Designing a minibinder against Poly(RC)-binding protein 3-like

The target is Poly(RC)-binding protein 3-like from Deuterostomia, possibly a single domain of it.

Target sequence: MQQTPFTPLGQTTPAFPGLDANPPASTHELAIPNDLIGCIIGRQGTKINEIRQMSGAQIKIANAMEGSSERQITITGTPANISLAQYLINARFRDVAAMWNDPSSMTTS

Starting binder sequence: NLNGLSPRERERVLLRMFIERLADMLGRRAVAEYRRRGEPGSFEEQKREIKQQLRRNRRISRRMARKALRAAAQ

The two are predicted to dock like this:
Amino acid sequence: MQQTPFTPLGQTTPAFPGLDANPPASTHELAIPNDLIGCIIGRQGTKINEIRQMSGAQIKIANAMEGSSERQITITGTPANISLAQYLINARFRDVAAMWNDPSSMTTS
Amino acid sequence: NLNGLSPRERERVLLRMFIERLADMLGRRAVAEYRRRGEPGSFEEQKREIKQQLRRNRRISRRMARKALRAAAQ
């Protein structure tokens, strides 16, 4: 665990003010049912790694908790990183939902 | 009009259009988040960053573009 000194000035500012065009990372949290977390991770982590690579976001999946039916996902990055990561996560859910709702080719979309 | 293009040329045009549209949408969302925080945000910079990410991952972006095209054809 790395701890850095924090100088509170009564407001949140980037650590390097000269880089205000791309401010430091922020965090977005969401909770995903345990049944669906595998869809986001993918086989051998392939899907979550694609999402990390495409978005540029740091994505952390909390450990399973006893008695909880959900896992917390933390997305860290610029708003652009988070926007893309969230889009990709939602797109993954749509892919899985489409597979669930389209069991055959006899039904036209 | 895409009908005069080879399949490979058509795919390149459609990918470019997809990247442009998606980056525009997600860039608007990113700038809106900056504004919610009371911070200045440049739409052009956010859109540029997203386009770069999509281009760096061309294989995945191509898959997403094909899926979007199929959905629009319905």

Every structure and binding effect below comes from computation, and none has been measured.

1. R21K changes an arginine in the binder's first helix that has no lasting contact with the target. Is it affinity-enhancing, affinity-reducing or affinity-neutral? Prediction: affinity-neutral. Lysine keeps the positive charge and doesn't engage the target either. The starting design remains the template, the best design so far and the one that receives the next mutation.

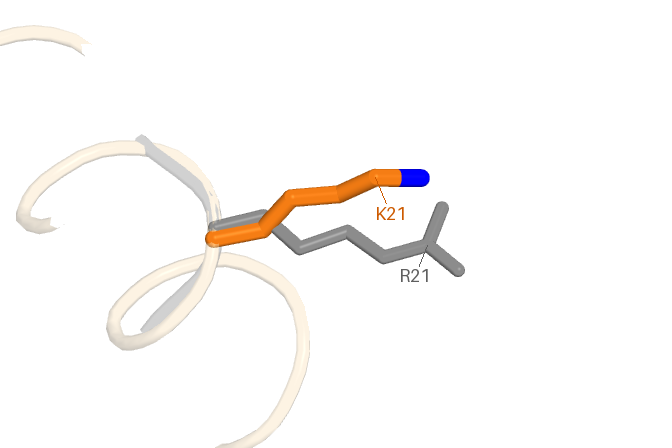
R21K, with the old binder overlaid on the new pose and no target residue near enough to draw; close-ups show the old side chain in gray, the new in orange and target residues in blue. These views use one predicted model apiece and draw its polar contacts as dashes; some don't hold up in repeat predictions, and the text doesn't count them.

2. Q46V replaces a glutamine in the second helix that only grazes the target's A80. Is this variant worse at binding than the template? Prediction: no, it's better. Valine rests against the target's P79 and A80, nonpolar residues that probably suit it better than they suit an amide. The binder also shifts: its Y34 takes over from R37 in hydrogen bonding to the target's S26, its E49 and I50 reach the target's T78 and L84 respectively, and its R63 moves away from the target's like-charged K47. Q46V joins the template.

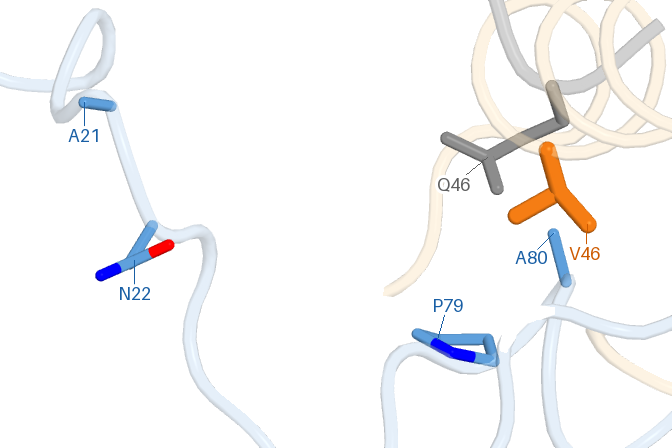
Q46V with the target's A21, N22, P79 and A80.

3. A65L enlarges an alanine in the third helix that makes no regular contact with the target. Does the variant bind more tightly or more loosely than the template? Prediction: much more loosely. Leucine finds no partner on the target, and the binder's R63 is again near the target's K47. That hardly explains so large a loss; perhaps the extra bulk disturbs the binder's own fold.

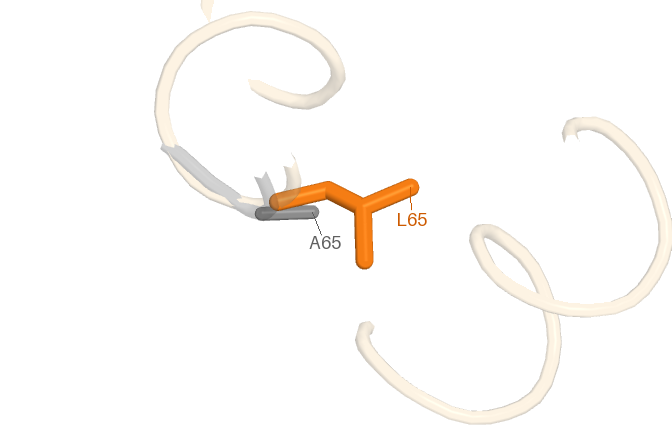
A65L, with no target residue near enough to draw.

4. L22S swaps out a first-helix leucine that lies against the target's Y87. Which category fits: affinity-enhancing, affinity-reducing or affinity-neutral? Prediction: strongly affinity-reducing. Serine loses the contact, and a new hydrogen bond from the binder's R37 to the target's H28 doesn't compensate. A tyrosine ring offers a broad nonpolar face, which serine is probably too short and polar to cover.

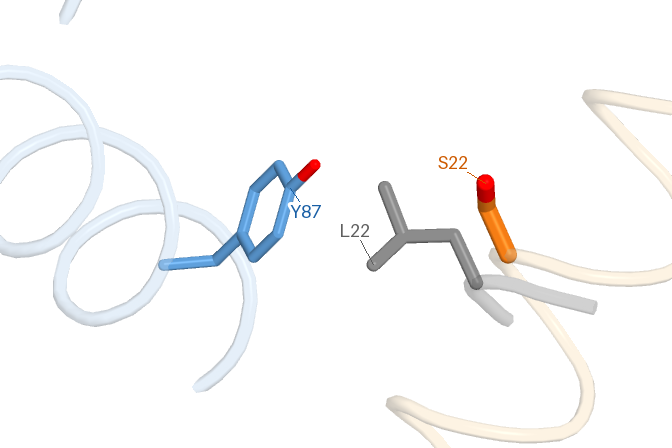
L22S with the target's Y87.

5. L22V puts valine in place of the same leucine, beside the target's Y87. Is it a worse binder than the template? Prediction: yes, worse, though less so than with serine. Valine still touches the ring, while the binder's R63 drifts toward the target's K47. Together, the two variants suggest that this position needs both nonpolar character and leucine's reach.

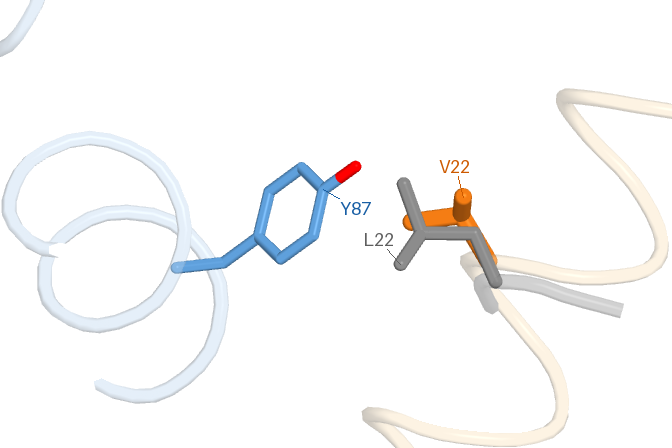
L22V with the target's Y87.

6. R56F exchanges a second-helix arginine that has no consistent partner on the target. Would you expect tighter or looser binding than the template's? Prediction: looser. Phenylalanine gains no contact, so the interface doesn't account for the loss. One possibility is that an aromatic ring is poorly suited to a spot where a charged side chain could face water.

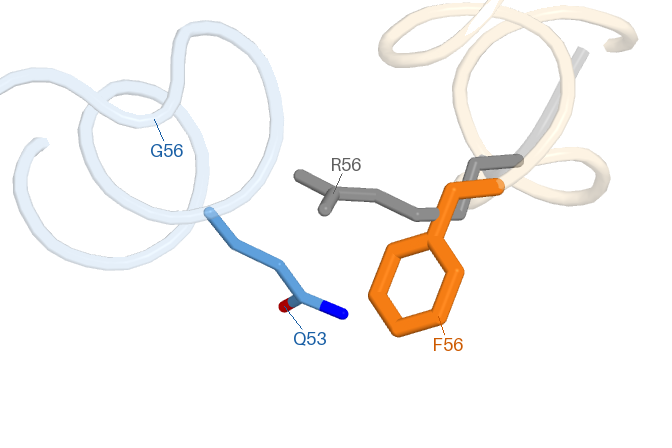
R56F with the target's Q53 and G56.

7. E33W replaces a first-helix glutamate that just brushes the target's H28. Does it enhance affinity, reduce it or leave it alone? Prediction: affinity-neutral. Tryptophan brushes the target's S26 instead. For all its size, it apparently buries too little surface to matter.

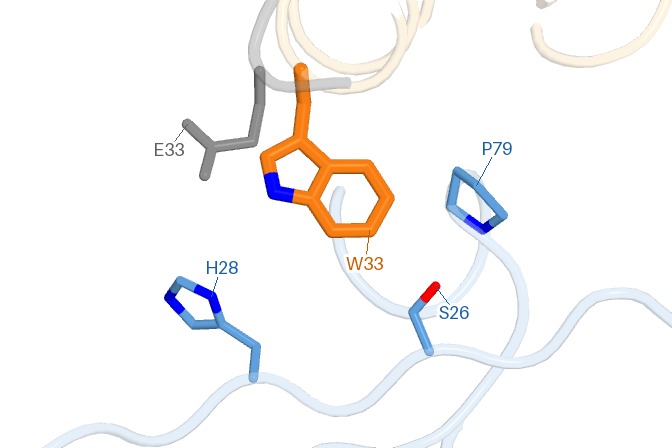
E33W with the target's S26, H28 and P79.

8. V46N changes the binder valine that sits against the target's P79 and A80. Does this variant bind worse than the template? Prediction: yes, worse. Asparagine keeps A80 but loses P79. The binder's Y34, E49 and I50 give up the contacts they gained with valine, and its R63 returns to the target's K47. Both amides tried here trail valine, which points to a preference for a nonpolar side chain.

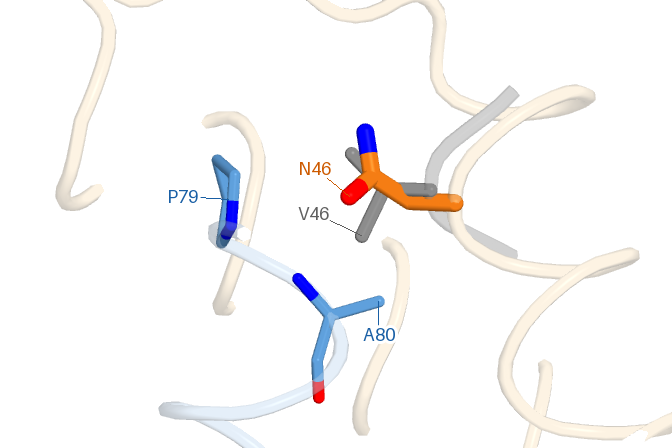
V46N with the target's P79 and A80.

9. K67E reverses the charge of a third-helix lysine that forms a salt bridge with the target's D95. Is the variant's grip tighter or looser than the template's? Prediction: looser. The salt bridge disappears, the binder shifts, and its I60 loses touch with the target's E50. Glutamate cannot pair with aspartate and may be repelled by it, so the positive charge seems to help anchor this helix.

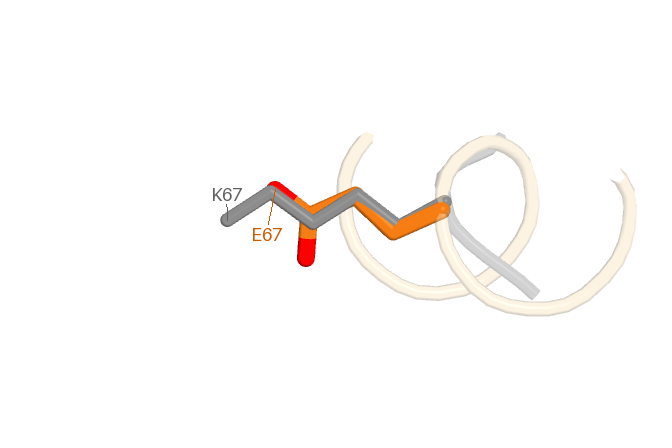
K67E, with the old binder overlaid on the new pose and no target residue near enough to draw.

10. R28A trims a first-helix arginine that has no stable contact with the target. Should it be classed as affinity-enhancing, affinity-reducing or affinity-neutral? Prediction: affinity-neutral. Alanine makes no contact either, and it fits well in helices, so little seems to be lost.

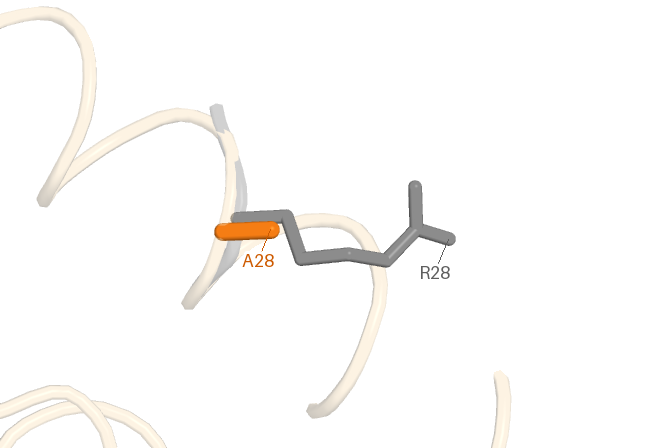
R28A, with no target residue near enough to draw.

11. Q53L replaces a glutamine in the binder's second helix that leans on the target's L84. Is the variant worse at binding than the template? Prediction: no, it's better. Leucine keeps L84 and adds the target's S55 and A80, although the binder's I50 lets go of L84. The likely benefit is a fuller fit in the space among these residues. Q53L is carried forward.

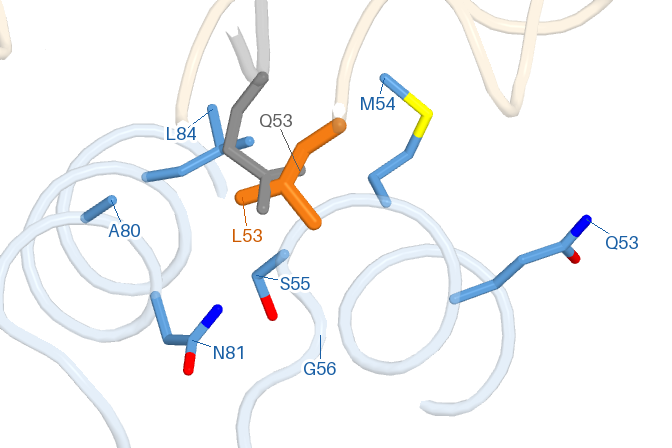
The binder's Q53L with the target's Q53, M54, S55, G56, A80, N81 and L84.

12. G41L adds a side chain to a glycine, in the loop between the first two helices, that has no lasting target contact. Does the variant bind more tightly or more loosely than the template? Prediction: more tightly. Leucine settles against the target's P79, while the binder's A30 loses its contact there. The larger side chain probably covers the proline's nonpolar ring more fully. G41L enters the template.

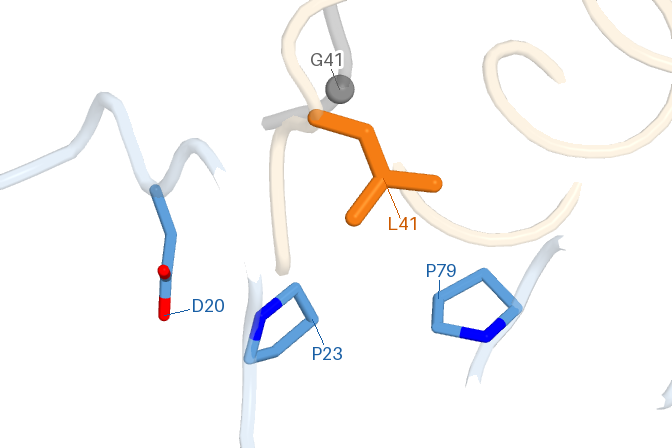
G41L with the target's D20, P23 and P79.

13. E45Y changes a second-helix glutamate with no regular partner on the target. Is its effect affinity-enhancing, affinity-reducing or affinity-neutral? Prediction: affinity-neutral. Tyrosine skims the target's N22 and P23, apparently too lightly to help.

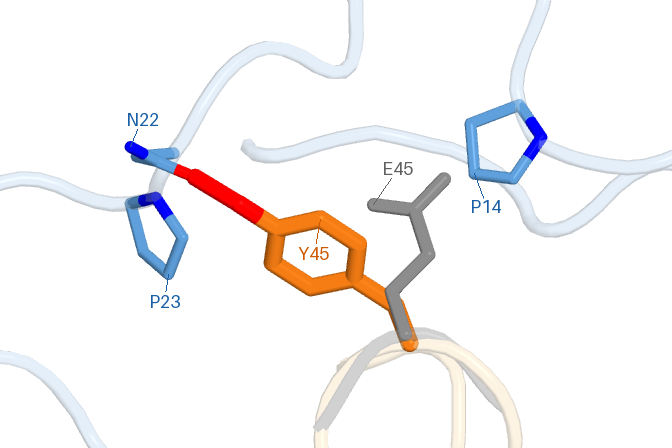
E45Y, with the old binder overlaid on the new pose, beside the target's P14, N22 and P23.

14. I50Y substitutes tyrosine for a second-helix isoleucine that rests on the target's A80. Is this a worse binder than the template? Prediction: yes, far worse. The variant yields no trustworthy bound structure, so its contacts can't be read. A plausible guess is that tyrosine is too bulky for a spot where the binder's helix lies close to the target's.

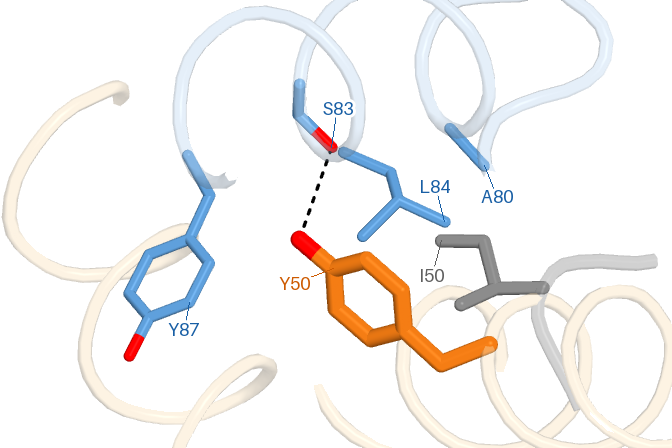
I50Y with the target's A80, S83, L84 and Y87.

15. E45D shortens the binder's glutamate 45, which has no consistent contact with the target. Will the variant hold on more tightly or more loosely than the template? Prediction: neither; it binds about as well. Aspartate makes no contact itself. The binder's Y34 nestles against the target's S26, and its M64 against the target's Y87, without clear benefit. Position 45 seems tolerant of quite different side chains.

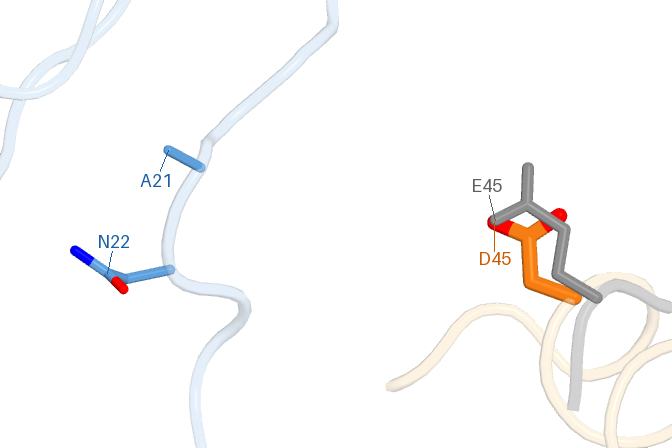
E45D with the target's A21 and N22.

16. V46I slightly enlarges the binder's valine, which in the current template touches the target's A80. Is that affinity-enhancing, affinity-reducing or affinity-neutral? Prediction: affinity-neutral. Isoleucine reaches the target's P79 as well as A80, with no clear gain. Either branched, nonpolar side chain appears to serve, and the template keeps valine.

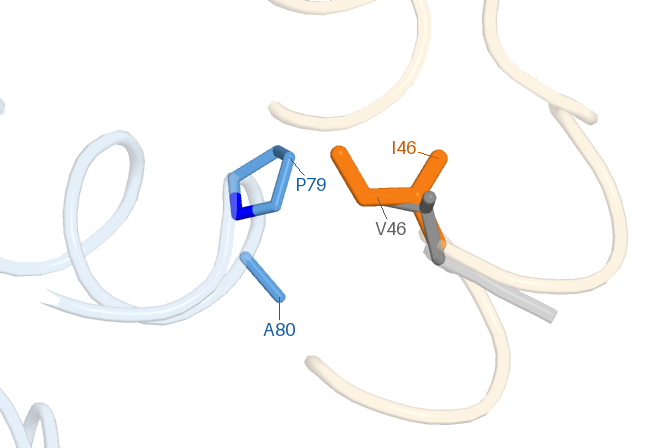
V46I with the target's P79 and A80.

17. L53H replaces the binder leucine lodged among the target's S55, A80 and L84. Is the variant worse at binding than the template? Prediction: no, they're comparable. Histidine keeps S55 and L84 and trades A80 for a hydrogen bond to the target's N81, while the binder's K67 presses closer to the target's D95. Both leucine and histidine reach S55, which glutamine did not, so filling the space may matter more than being strictly nonpolar. Leucine stays.

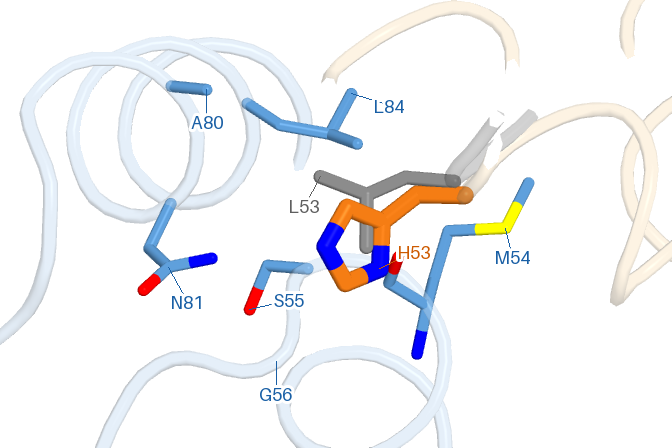
L53H with the target's M54, S55, G56, A80, N81 and L84.

18. L54Y swaps a leucine in the binder's second helix that lies against the target's L84. Does it bind more tightly or more loosely than the template? Prediction: more loosely. Tyrosine keeps L84 and adds the target's M54, and the binder's L26, Y34 and I60 pick up contacts with the target's S83, S26 and Q53 respectively. These gains don't explain the loss; the large ring and its hydroxyl may sit awkwardly in a nonpolar patch.

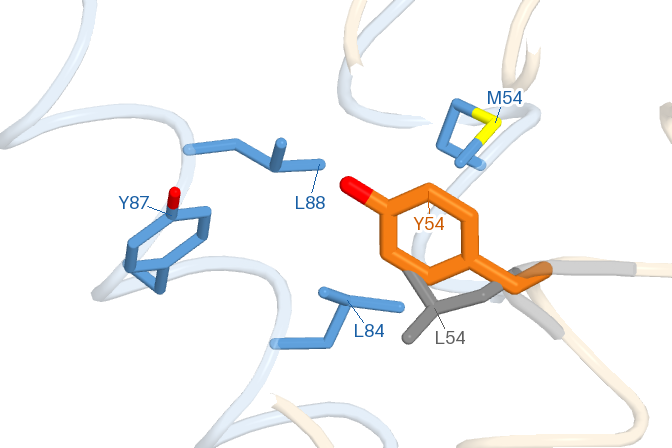
The binder's L54Y with the target's M54, L84, Y87 and L88.

19. N57H changes an asparagine in the loop before the third helix. It touches the target's Q53 and M54, and hydrogen bonds to both the backbone and the side chain of that Q53. Is the mutation affinity-enhancing, affinity-reducing or affinity-neutral? Prediction: affinity-neutral. Histidine keeps the backbone bond and still touches both residues, so the lost side-chain bond appears dispensable. The template is unchanged.

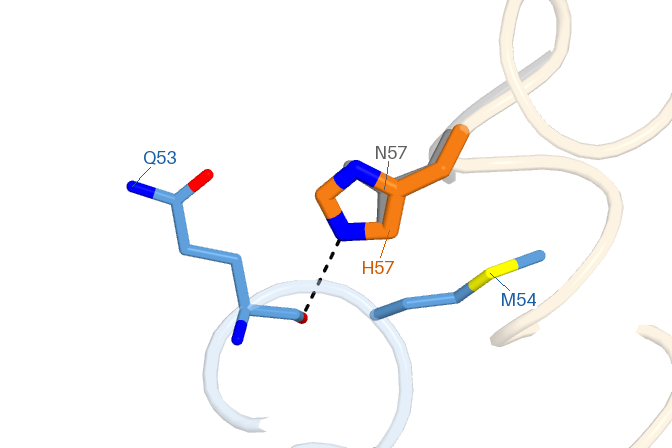
N57H with the target's Q53 and M54.

The best design overall carries G41L, Q46V and Q53L. It is predicted to bind far better than the starting design, and its interface is modelled with confidence.

Final binder sequence: NLNGLSPRERERVLLRMFIERLADMLGRRAVAEYRRRGEPLSFEEVKREIKQLLRRNRRISRRMARKALRAAAQ

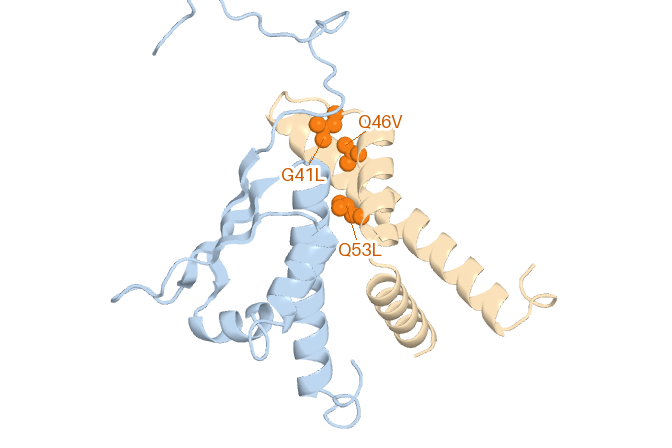
The whole final complex, with the target in pale blue, the binder in pale orange and the side chains that differ from the start as orange spheres.

So what does this target want? The predictions favor well-fitted, mostly nonpolar side chains along the target's helix from P79 to L88. On the binder, that means leucine at 41 for P79, valine or isoleucine at 46 and isoleucine at 50 for A80, leucine or histidine at 53 and leucine at 54 for L84, and leucine at 22 for Y87. The binder's M25, L26, I60 and M64 extend the modelled nonpolar surface, though none was varied.

Around that core, the predictions favor lysine at binder position 67 opposite the target's D95, and accept asparagine or histidine at 57 for a hydrogen bond to the backbone of the target's Q53. The binder's Y34, E49 and R63, also untested, make polar links to the target's S26, T78 and E50 respectively.

Binder positions 21, 28, 33 and 45 tolerate the changes tried. The predictions disfavor smaller residues at 22, amides at 46, tyrosine at 50 or 54, and a negative charge at 67. They also warn against phenylalanine at 56 and especially leucine at 65, where added nonpolar bulk finds nothing on the target to hold.